The surface this nanobody covers, on a Dabb family protein from Cytophagaceae, combines a helical stretch with the strand that follows it. The helical part mixes polar and hydrophobic side chains, while the strand presents acidic residues, a phenylalanine and backbone groups open to hydrogen bonding.

Target sequence: MLSPISHTAVLKFKPAVSEQEKLEFFKALKNLESISGVQKLEISKQISTKNHFEYFFSMIFDTQEIYDAYSNHSLHNEFVQTYWIPLVEDFMEIDTIKI

Starting nanobody: EVQLVESGGGVVQPGGSLRLSCAASGFISSTEALYWYRQAAGIERELIASIFGEDKKIYVDSVKGRFTISRDNSENTMYLQMNSLRAEDTGLYYCAKLAVPGSRLRSGRVDEYLVWGQGTLVTVSS

Here is the predicted structure of the unmutated complex.
């Protein structure tokens, strides 16, 4: 059977973003756990100096259908437009399945 | 494709006020956010304010308490009220929105996912 999807992103905030704004961003990101099918949300700070991304998060979805429903969910779209677009400078999405 | 046109820029003394408008060529849903950016000479465009829906407003620290973003959905227009203007507020002011509503953002510079107006010039000089 198909493996669950690991949805992962790394991000760098815009230079002018304050520590308080980052805290509100992560609070809003954590609230995405309320969307059906979101599992194992992890939010982490990068400690390597080998690239410019500052933070990491991941979620698990059981199927592509569940992941697509998350991506189209109104809470997700509100988060993207209210927090992601205003505060994030650069990012990379990495979606994986276990080998 | 919805086009955005800014207006209301001009020359003003420090401490003065201006009101910018951003008119859209077509319908913009209340679930689409609208943004104000500005660009000073030699610097990248910077976000300064955003509005999502009716009342979810976000400002960068440098403009909090001085600038107010608003929108009139019946007119497809967004506004930026700028009070207590300072010399460092001089620049081109752009409105923006996400180019494809609901699209998945995969990687890269976030501002490359936006559609932009032409900009309106604000000059704050003594």
């Amino acid at each position: 059977m198909l493996s669950p999807i690991s949805h992962t992103a790394v991000l760098k905030f815009k230079p002018a973003v304050s520590e308080q704004e980052k805290l509100e961003f992560f609070k809003a990101l954590k609230n995405l756990e309320s969307i059906s099918g979101v599992q194992k949300l992890e939010i982490s700070k990068q400690i390597s100096t080998k690239n410019h991304f500052e933070y990491f998060f991941s979620m698990i979805f059981d199927t592509q259908e569940i992941y697509d429903a998350y991506s189209n969910h109104s809470l997700h779209n509100e988060f993207v437009q209210t927090y992601w677009i205003p505060l994030v400078e650069d990012f990379m999405e990495i979606d994986t399945i276990k080998i | 494709e919805v086009q955005l046109v800014e207006s209301g820029g001009g020359v003003v003394q420090p401490g003065g006020s201006l009101r910018l408008s951003c008119a859209a060529s077509g319908f913009i849903s209340s679930t689409e956010a609208l943004y104000w950016y500005r660009q000073a000479a030699g610097i990248e465009r910077e976000l300064i304010a955003s509005i999502f829906g009716e009342d979810k407003k976000i400002y960068v620290d440098s403009v909090k308490g001085r600038f107010t973003i608003s929108r009139d959905n019946s007119e497809n227009t967004m506004y930026l009220q700028m009070n207590s203007l300072r010399a460092e507020d001089t620049g081109l002011y752009y409105c923006a929105k996400l180019a494809v509503p609901g699209s998945r953002l995969r990687s890269g510079r976030v501002d490359e996912y936006l559609v932009w107006g032409q900009g309106t010039l604000v000059t704050v000089s003594s």

All structures and binding effects here are computed, and none has been tested by experiment. Numbering runs sequentially along each chain and follows no antibody scheme. Changes are always in the binder, and each mutant is built on and compared with the working design, the best one so far.

Problem: Binder Phe52 in CDR2 lies against target Glu78 and Gln81. Arg109 in CDR3 rests on target Glu89 and Asp90, forming a salt bridge with Glu89. How is Phe52→His/Arg109→Tyr expected to compare with the start?

Solution: Predicted binding improves, and this becomes the working design. His52 touches target Thr82 instead, while Tyr109 stays against target Glu89 and Asp90 without the salt bridge. Binder Leu98 reaches target Ile85, but other contacts go, including binder Tyr37's hydrogen bond to target Lys14. The contacts do not clearly explain the gain, and neither change can be credited alone.

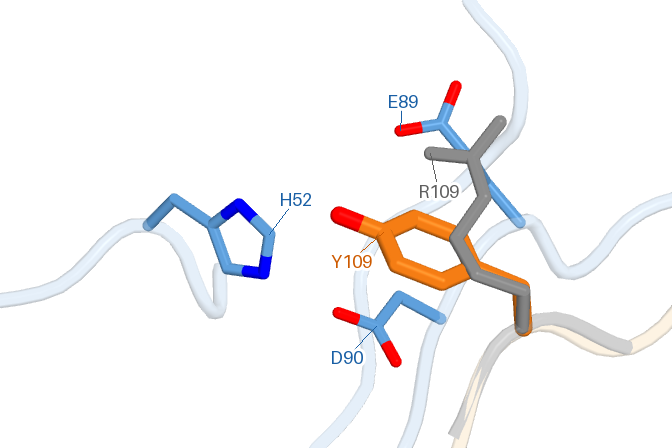
Arg109→Tyr, with the old side chain gray, the new one orange, and target His52, Glu89 and Asp90 blue. Throughout, dashed lines are the polar contacts of just the one model drawn; some don't hold up in repeat predictions, and the text doesn't count them.

Problem: Binder Tyr35 in CDR1 hydrogen-bonds to the backbone of target Gln81 and touches target Ile85. His52 meets target Thr82, and Gly108 in CDR3 shares a backbone hydrogen bond with target Phe91. What happens to affinity with Tyr35→Leu/His52→Ser/Gly108→Asn?

Solution: Predicted affinity falls, so the mutant is dropped. Leu35 touches target Ile85 and Pro86, Ser52 hydrogen-bonds to target Thr82, and Asn108 keeps the backbone bond. Leucine has no hydroxyl to offer target Gln81, and binder Ser107 loses its bond to target Glu93; either loss may contribute.

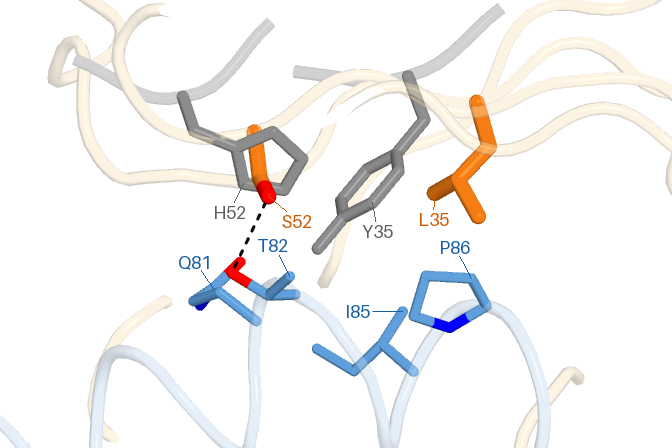
Tyr35→Leu/His52→Ser beside target Gln81, Thr82, Ile85 and Pro86.

Problem: Binder Gly102 in CDR3 only grazes target His76, Asn77 and Val80. Should Gly102→Pro go forward?

Solution: Yes; it is predicted to boost binding and joins the working design. Pro102 settles against target Asn77, Val80 and Gln81. Its ring probably covers helical surface that glycine leaves bare, and may also stiffen the loop.

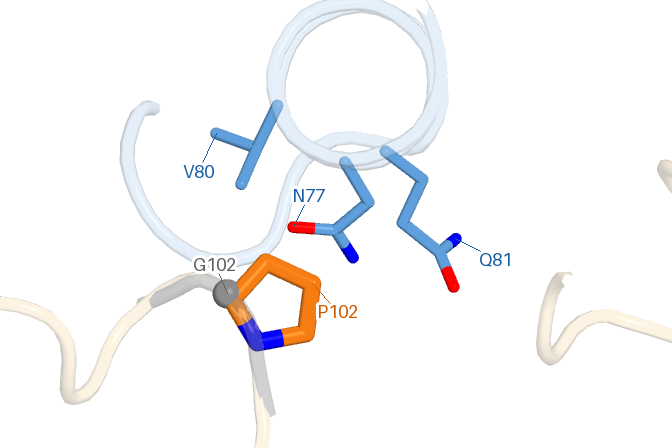
Gly102→Pro beside target Asn77, Val80 and Gln81.

Problem: Binder Lys56 in CDR2 brushes target Thr82, Pro102 covers target Asn77, Val80 and Gln81, and Gly108 bonds to the backbone of target Phe91. What is the expected outcome of Lys56→Gln/Pro102→Glu/Gly108→Arg?

Solution: Predicted binding is greatly impaired, and the working design stands. Yet Gln56 hydrogen-bonds to target Glu78, Glu102 keeps proline's neighbors and bonds to target Gln81, and Arg108 retains the backbone bond. Binder Leu98 does leave target Ile85, but the contacts hardly explain so large a drop. Losing the distinctive backbone preferences of proline and glycine may matter.

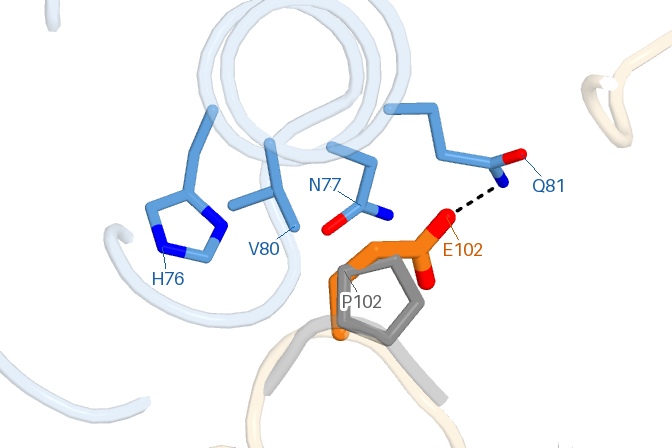
Pro102→Glu with target His76, Asn77, Val80 and Gln81.

Problem: In the binder's CDR3, Pro102 sits on target Asn77, Val80 and Gln81, Ser107 touches target Met92 and bonds to the backbone of target Glu93, and Tyr113 leans on target Phe91. What does Pro102→Gln/Ser107→Met/Tyr113→Trp do to affinity?

Solution: Computed affinity falls, and nothing is kept. Gln102 hydrogen-bonds to target Asn77 but loses target Gln81, as does binder Thr31. Met107 keeps only target Met92, and Trp113 finds no lasting partner. The looser hold on target Gln81 is one plausible cause.

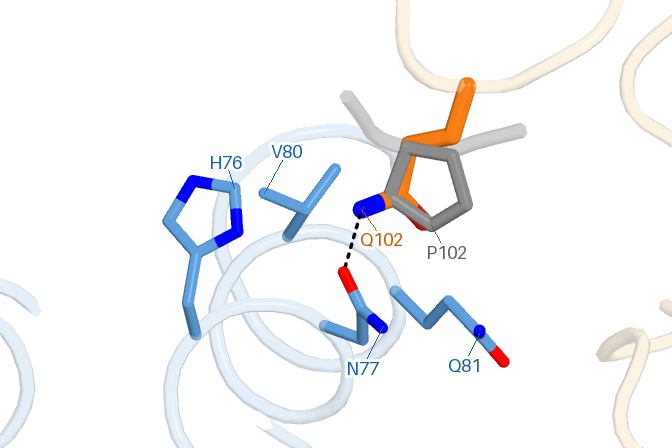
Pro102→Gln with target His76, Asn77, Val80 and Gln81.

Problem: Also in CDR3, Ser103 touches target Ser71, Arg106 pairs backbone to backbone with target Glu93, and Tyr113 meets target Phe91. How should Ser103→Tyr/Arg106→Tyr/Tyr113→Ile compare with the working design?

Solution: Binding is expected to be impaired, so the mutant is set aside. Tyr106 and Ile113 preserve the old contacts, whereas Tyr103 has no stable hold on the target. A bulky ring may fit poorly there, though its effect is not isolated.

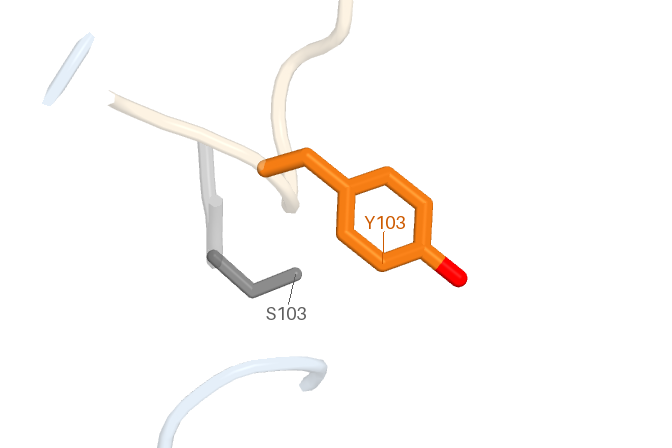
Ser103→Tyr, with the old binder overlaid on the new pose and no target residue near enough to draw.

Problem: Binder His52 touches target Gln81 and Thr82, Ile58 in CDR2 scarcely reaches target Thr82, and Tyr113 rests on target Phe91. Should His52→Phe/Ile58→Tyr/Tyr113→Asn be adopted?

Solution: Yes; modeled binding strengthens, and this becomes the working design. Phe52 spans target Glu78, Gln81 and Thr82. Tyr58 hydrogen-bonds to target Glu21 and lies against target Pro86 and Leu87. Broader aromatic coverage by CDR2 may outweigh the losses, as Asn113 leaves the target and binder Arg106 loses its backbone bond.

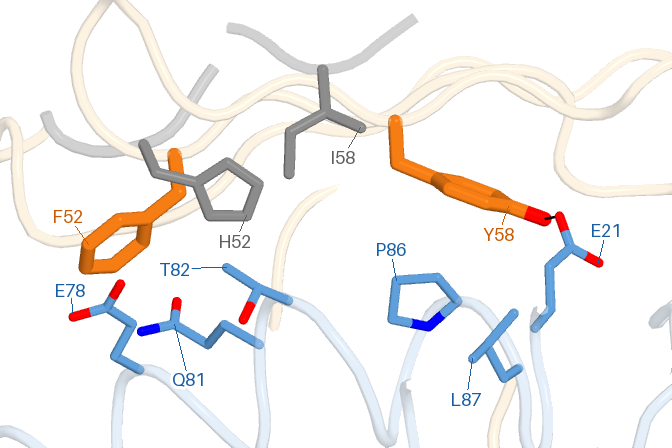
His52→Phe/Ile58→Tyr among target Glu21, Glu78, Gln81, Thr82, Pro86 and Leu87.

Problem: Binder Thr31 in CDR1 bonds through its backbone to target Gln81. Ser103 touches target Ser71 and hydrogen-bonds to target Asn72, while Tyr109 lies along target Glu89 and Asp90, its backbone bonding to the latter. What happens to affinity with Thr31→Ser/Ser103→Gly/Tyr109→Arg?

Solution: Predicted affinity holds steady, and the working design stays. Ser31 keeps the backbone bond, which needs no particular side chain, and Gly103 only skims the target. Arg109 gives up target Asp90 for a salt bridge with target Glu89, possibly an even trade.

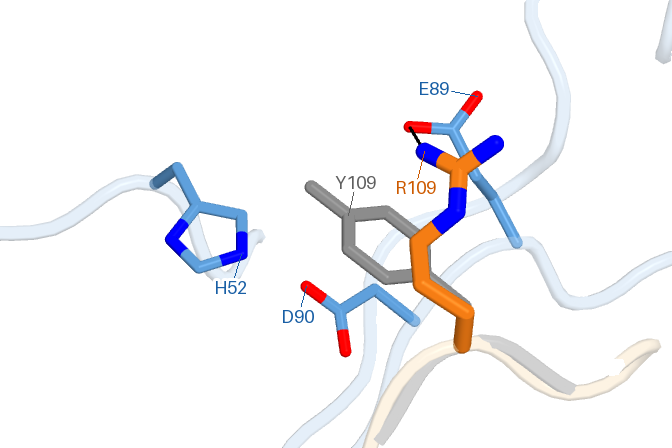
Tyr109→Arg beside target His52, Glu89 and Asp90.

Problem: Binder Pro102 rests on target Asn77, Val80 and Gln81. What outcome is expected from Pro102→Leu alone?

Solution: Predicted binding is impaired, so proline stays. Leu102 reaches target Asn77 and Val80 but misses Gln81. Binder Leu98 also loses target Gln81 and Ile85, and binder Ser103 loses target Ser71. Hydrophobicity alone seems insufficient; proline's compact ring may position neighboring parts of the loop.

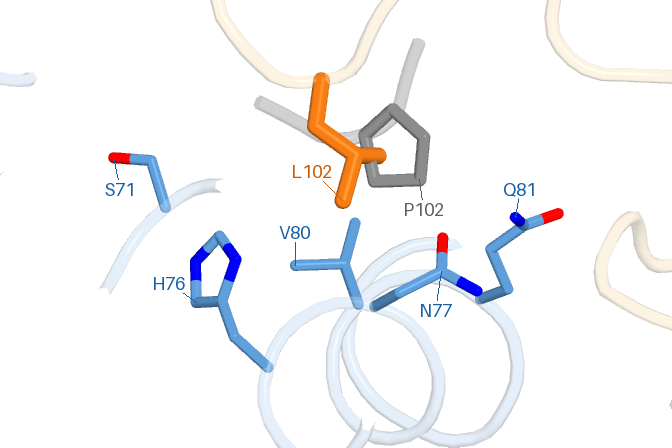
Pro102→Leu with target Ser71, His76, Asn77, Val80 and Gln81.

Problem: Binder Ser107 hydrogen-bonds to the backbone of target Glu93. Should Ser107→Asp go forward?

Solution: It is optional, since predicted binding is about the same, and serine stays. Asp107 keeps the bond and touches target Met92, but brings a negative charge near target Glu93. The added contact and the repulsion may cancel.

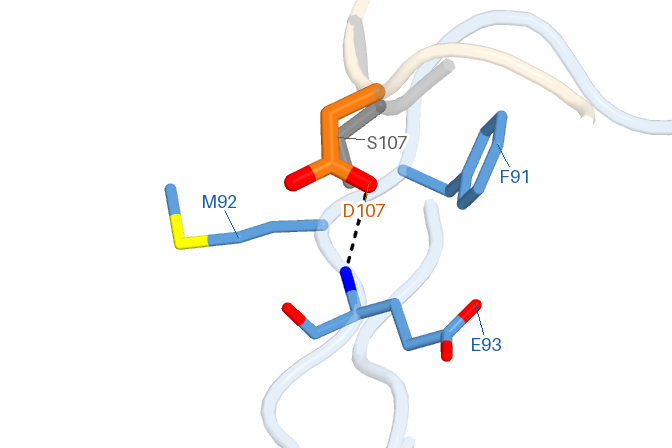
Ser107→Asp beside target Phe91, Met92 and Glu93.

Problem: Binder Ser103 contacts target Ser71 and Asn72, and Asp111 in CDR3 forms a salt bridge with target Lys14. How does affinity respond to Ser103→Gly/Asp111→Arg?

Solution: Computed affinity hardly moves, and neither change is kept. Gly103 makes only glancing contact, and Arg111 has no consistent partner. The lost salt bridge may be worth little, as is common where water competes for the charges.

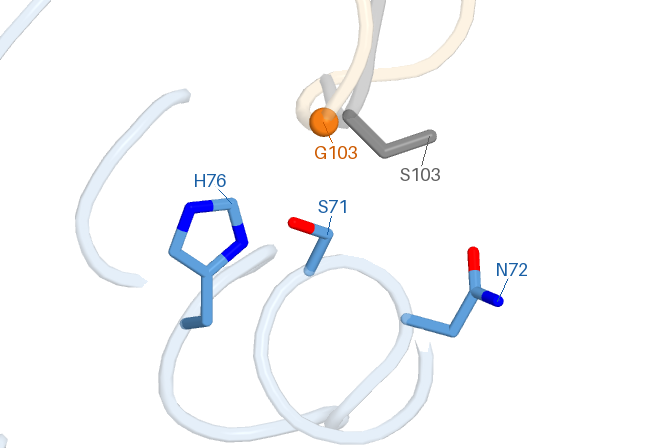
Ser103→Gly near target Ser71, Asn72 and His76.

Problem: The hydroxyl of binder Ser107 bonds to the backbone of target Glu93. How is Ser107→Val expected to fare?

Solution: Predicted binding is comparable, and serine remains. Val107 cannot make that bond but nestles against target Phe91, Met92 and Glu93, which probably compensates.

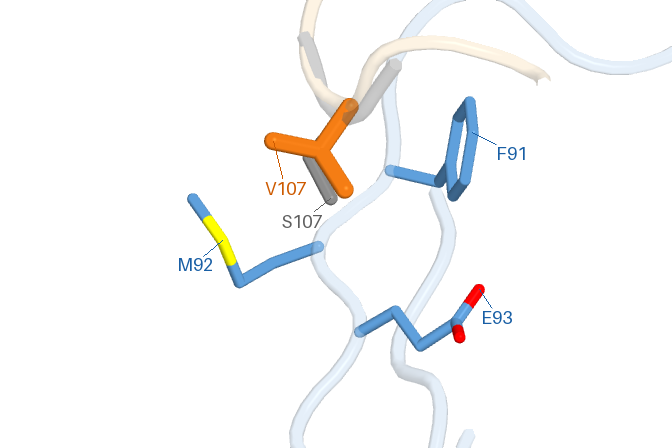
Ser107→Val beside target Phe91, Met92 and Glu93.

Problem: Binder Arg106 now only brushes target Phe91. What happens to affinity with Arg106→Leu?

Solution: Modeled affinity holds steady, so arginine stays. Leu106 is just as marginal a neighbor of target Phe91, suggesting that a hydrophobic side chain finds little to cover here.

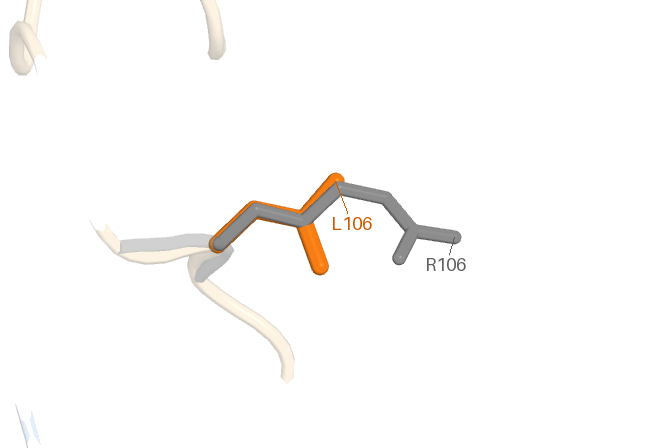
Arg106→Leu, with no target residue close enough to show.

Problem: Binder Arg106 has the same faint contact with target Phe91. Should Arg106→Thr be adopted?

Solution: It is optional; predicted binding seems unaffected, and the change is left out. Thr106 also just grazes target Phe91. Charged, hydrophobic and small polar residues fare alike, so this side chain probably contributes little.

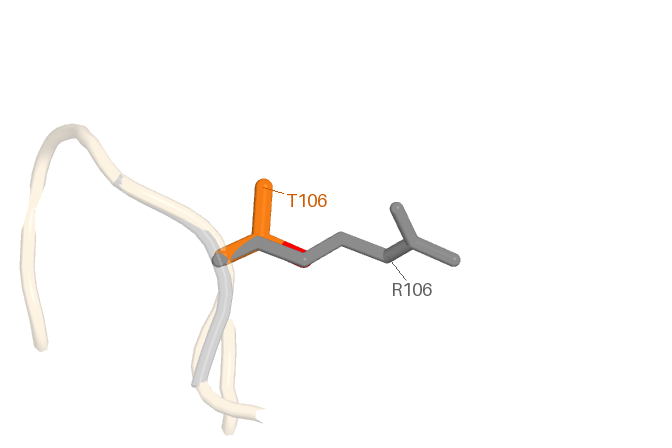
Arg106→Thr, with no target residue close enough to show.

Problem: Binder Ala33 in CDR1 touches target Gln81 and bonds to it through the binder's backbone. Pro102 covers target Asn77, Val80 and Gln81, and Gly108 pairs with the backbone of target Phe91. What is the expected outcome of Ala33→Gln/Pro102→Tyr/Gly108→Lys?

Solution: Predicted binding is severely impaired, and the mutant is dropped. The binder cannot be placed reliably on the target, so its new contacts are unknown. Each change enlarges a compact interface residue, making crowding plausible, but none can be singled out.

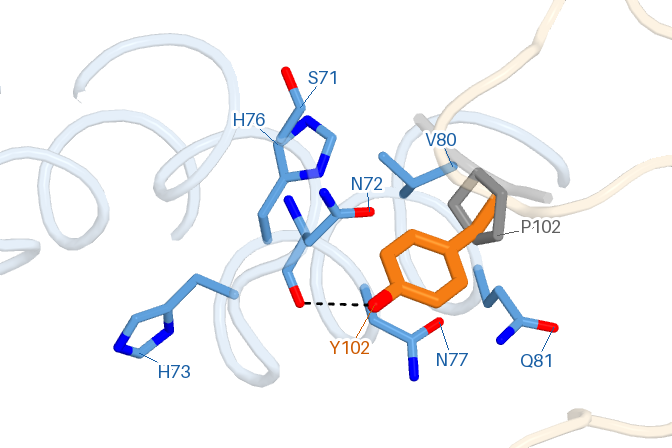
Pro102→Tyr with target residues including Asn77, Val80 and Gln81.

Problem: Binder Leu34 in CDR1 makes no persistent contact with the target, while Ser103 meets target Ser71 and Asn72. What does Leu34→Met/Ser103→Gly do to affinity?

Solution: Predicted affinity stays level, and the working design is unchanged. Met34 remains off the interface, and Gly103 gives up the hydrogen bond to target Asn72, which appears dispensable.

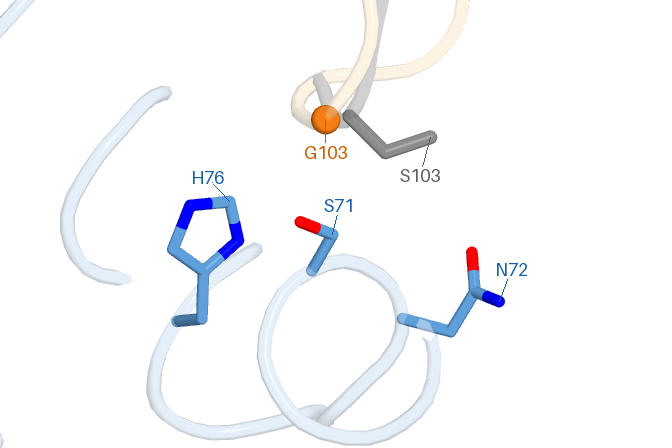
Ser103→Gly beside target Ser71, Asn72 and His76.

Problem: Binder Ser103 contacts target Ser71 and Asn72, and Tyr109 contacts target Glu89 and Asp90. How should Ser103→Gly/Tyr109→Arg compare with the working design?

Solution: Binding is expected to be comparable, and the pair is not kept. Gly103 nearly leaves the surface, while Arg109 forms a salt bridge with target Glu89. This echoes the mutant that also carries Thr31→Ser, suggesting that change matters little.

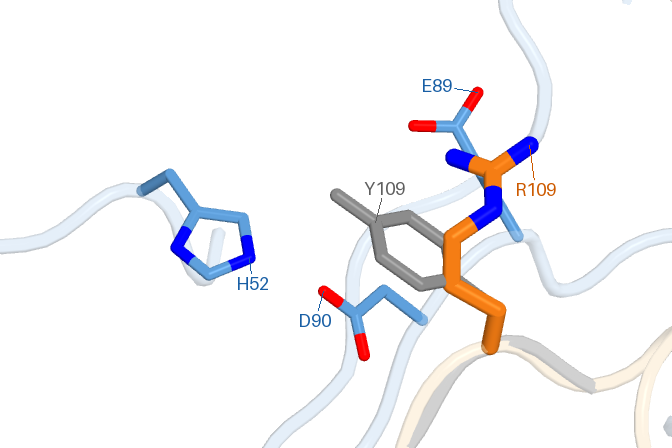
Tyr109→Arg near target His52, Glu89 and Asp90.

Problem: Binder Lys56 forms a salt bridge with target Glu78 and touches target Thr82. Tyr58 engages target Glu21, Pro86 and Leu87, and Ser103 meets target Ser71 and Asn72. What happens to affinity with Lys56→Thr/Tyr58→Arg/Ser103→Gly?

Solution: Computed affinity holds steady, and the working design stands. Thr56 loses the salt bridge, and Gly103 again makes little contact. Arg58 still covers target Pro86 and Leu87, forms a salt bridge with target Glu21 and bonds to the backbone of target Thr82. Binder Asp61 also no longer sits near the like charge of target Glu21, so gains and losses may balance.

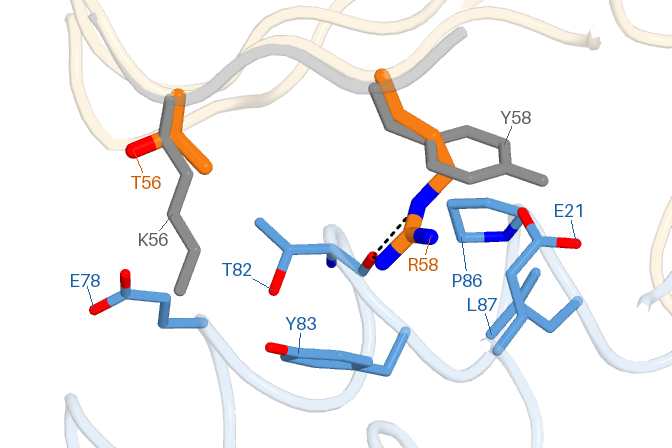
Lys56→Thr/Tyr58→Arg among target Glu21, Glu78, Thr82, Tyr83, Pro86 and Leu87.

The best design overall is the one reached with His52→Phe/Ile58→Tyr/Tyr113→Asn. It differs from the start by Ile58→Tyr/Gly102→Pro/Arg109→Tyr/Tyr113→Asn and is predicted to bind far better, with a confidently modeled interface.

Final nanobody: EVQLVESGGGVVQPGGSLRLSCAASGFISSTEALYWYRQAAGIERELIASIFGEDKKYYVDSVKGRFTISRDNSENTMYLQMNSLRAEDTGLYYCAKLAVPPSRLRSGYVDENLVWGQGTLVTVSS

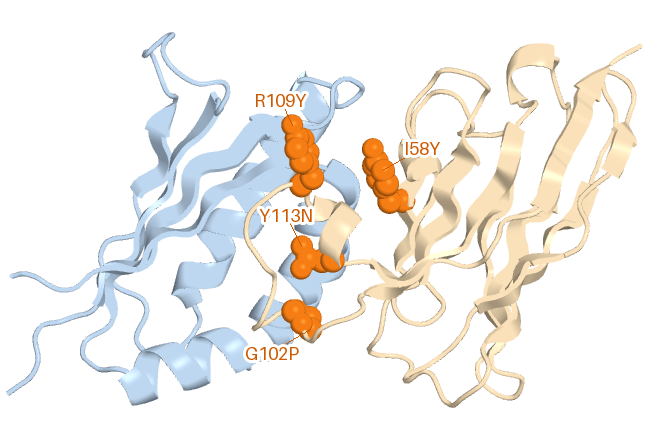
The whole final complex, with the target pale blue, the binder pale orange and side chains that differ from the start as orange spheres.

On the target's helical surface, the predictions favor a binder that surrounds target Gln81 and covers the hydrophobic residues nearby. Binder Pro102 has the clearest support, outperforming both glycine and leucine in single changes. Binder Thr31, Ala33 and Tyr35 supply hydrogen bonds to target Gln81, while binder Leu98, Leu105 and Val110 gather around target Ile85. Binder position 58 appears to suit a long side chain with a polar tip, tyrosine or arginine, that crosses target Pro86 and Leu87 and reaches target Glu21, although this evidence comes from combined changes.

Along the strand, the models favor backbone pairing of binder Gly108 and Val110 with target Phe91 and Glu89. The neighboring binder side chains are freer: 106 accepts arginine, leucine or threonine, 107 accepts serine, aspartate or valine, and 109 seems to take tyrosine or arginine. The predictions argue against replacing binder Pro102 and, less certainly, against losing Tyr35 or adding bulk at 33, 103 and 108. They favor a snug fit and preserved backbone bonds more than any particular salt bridge.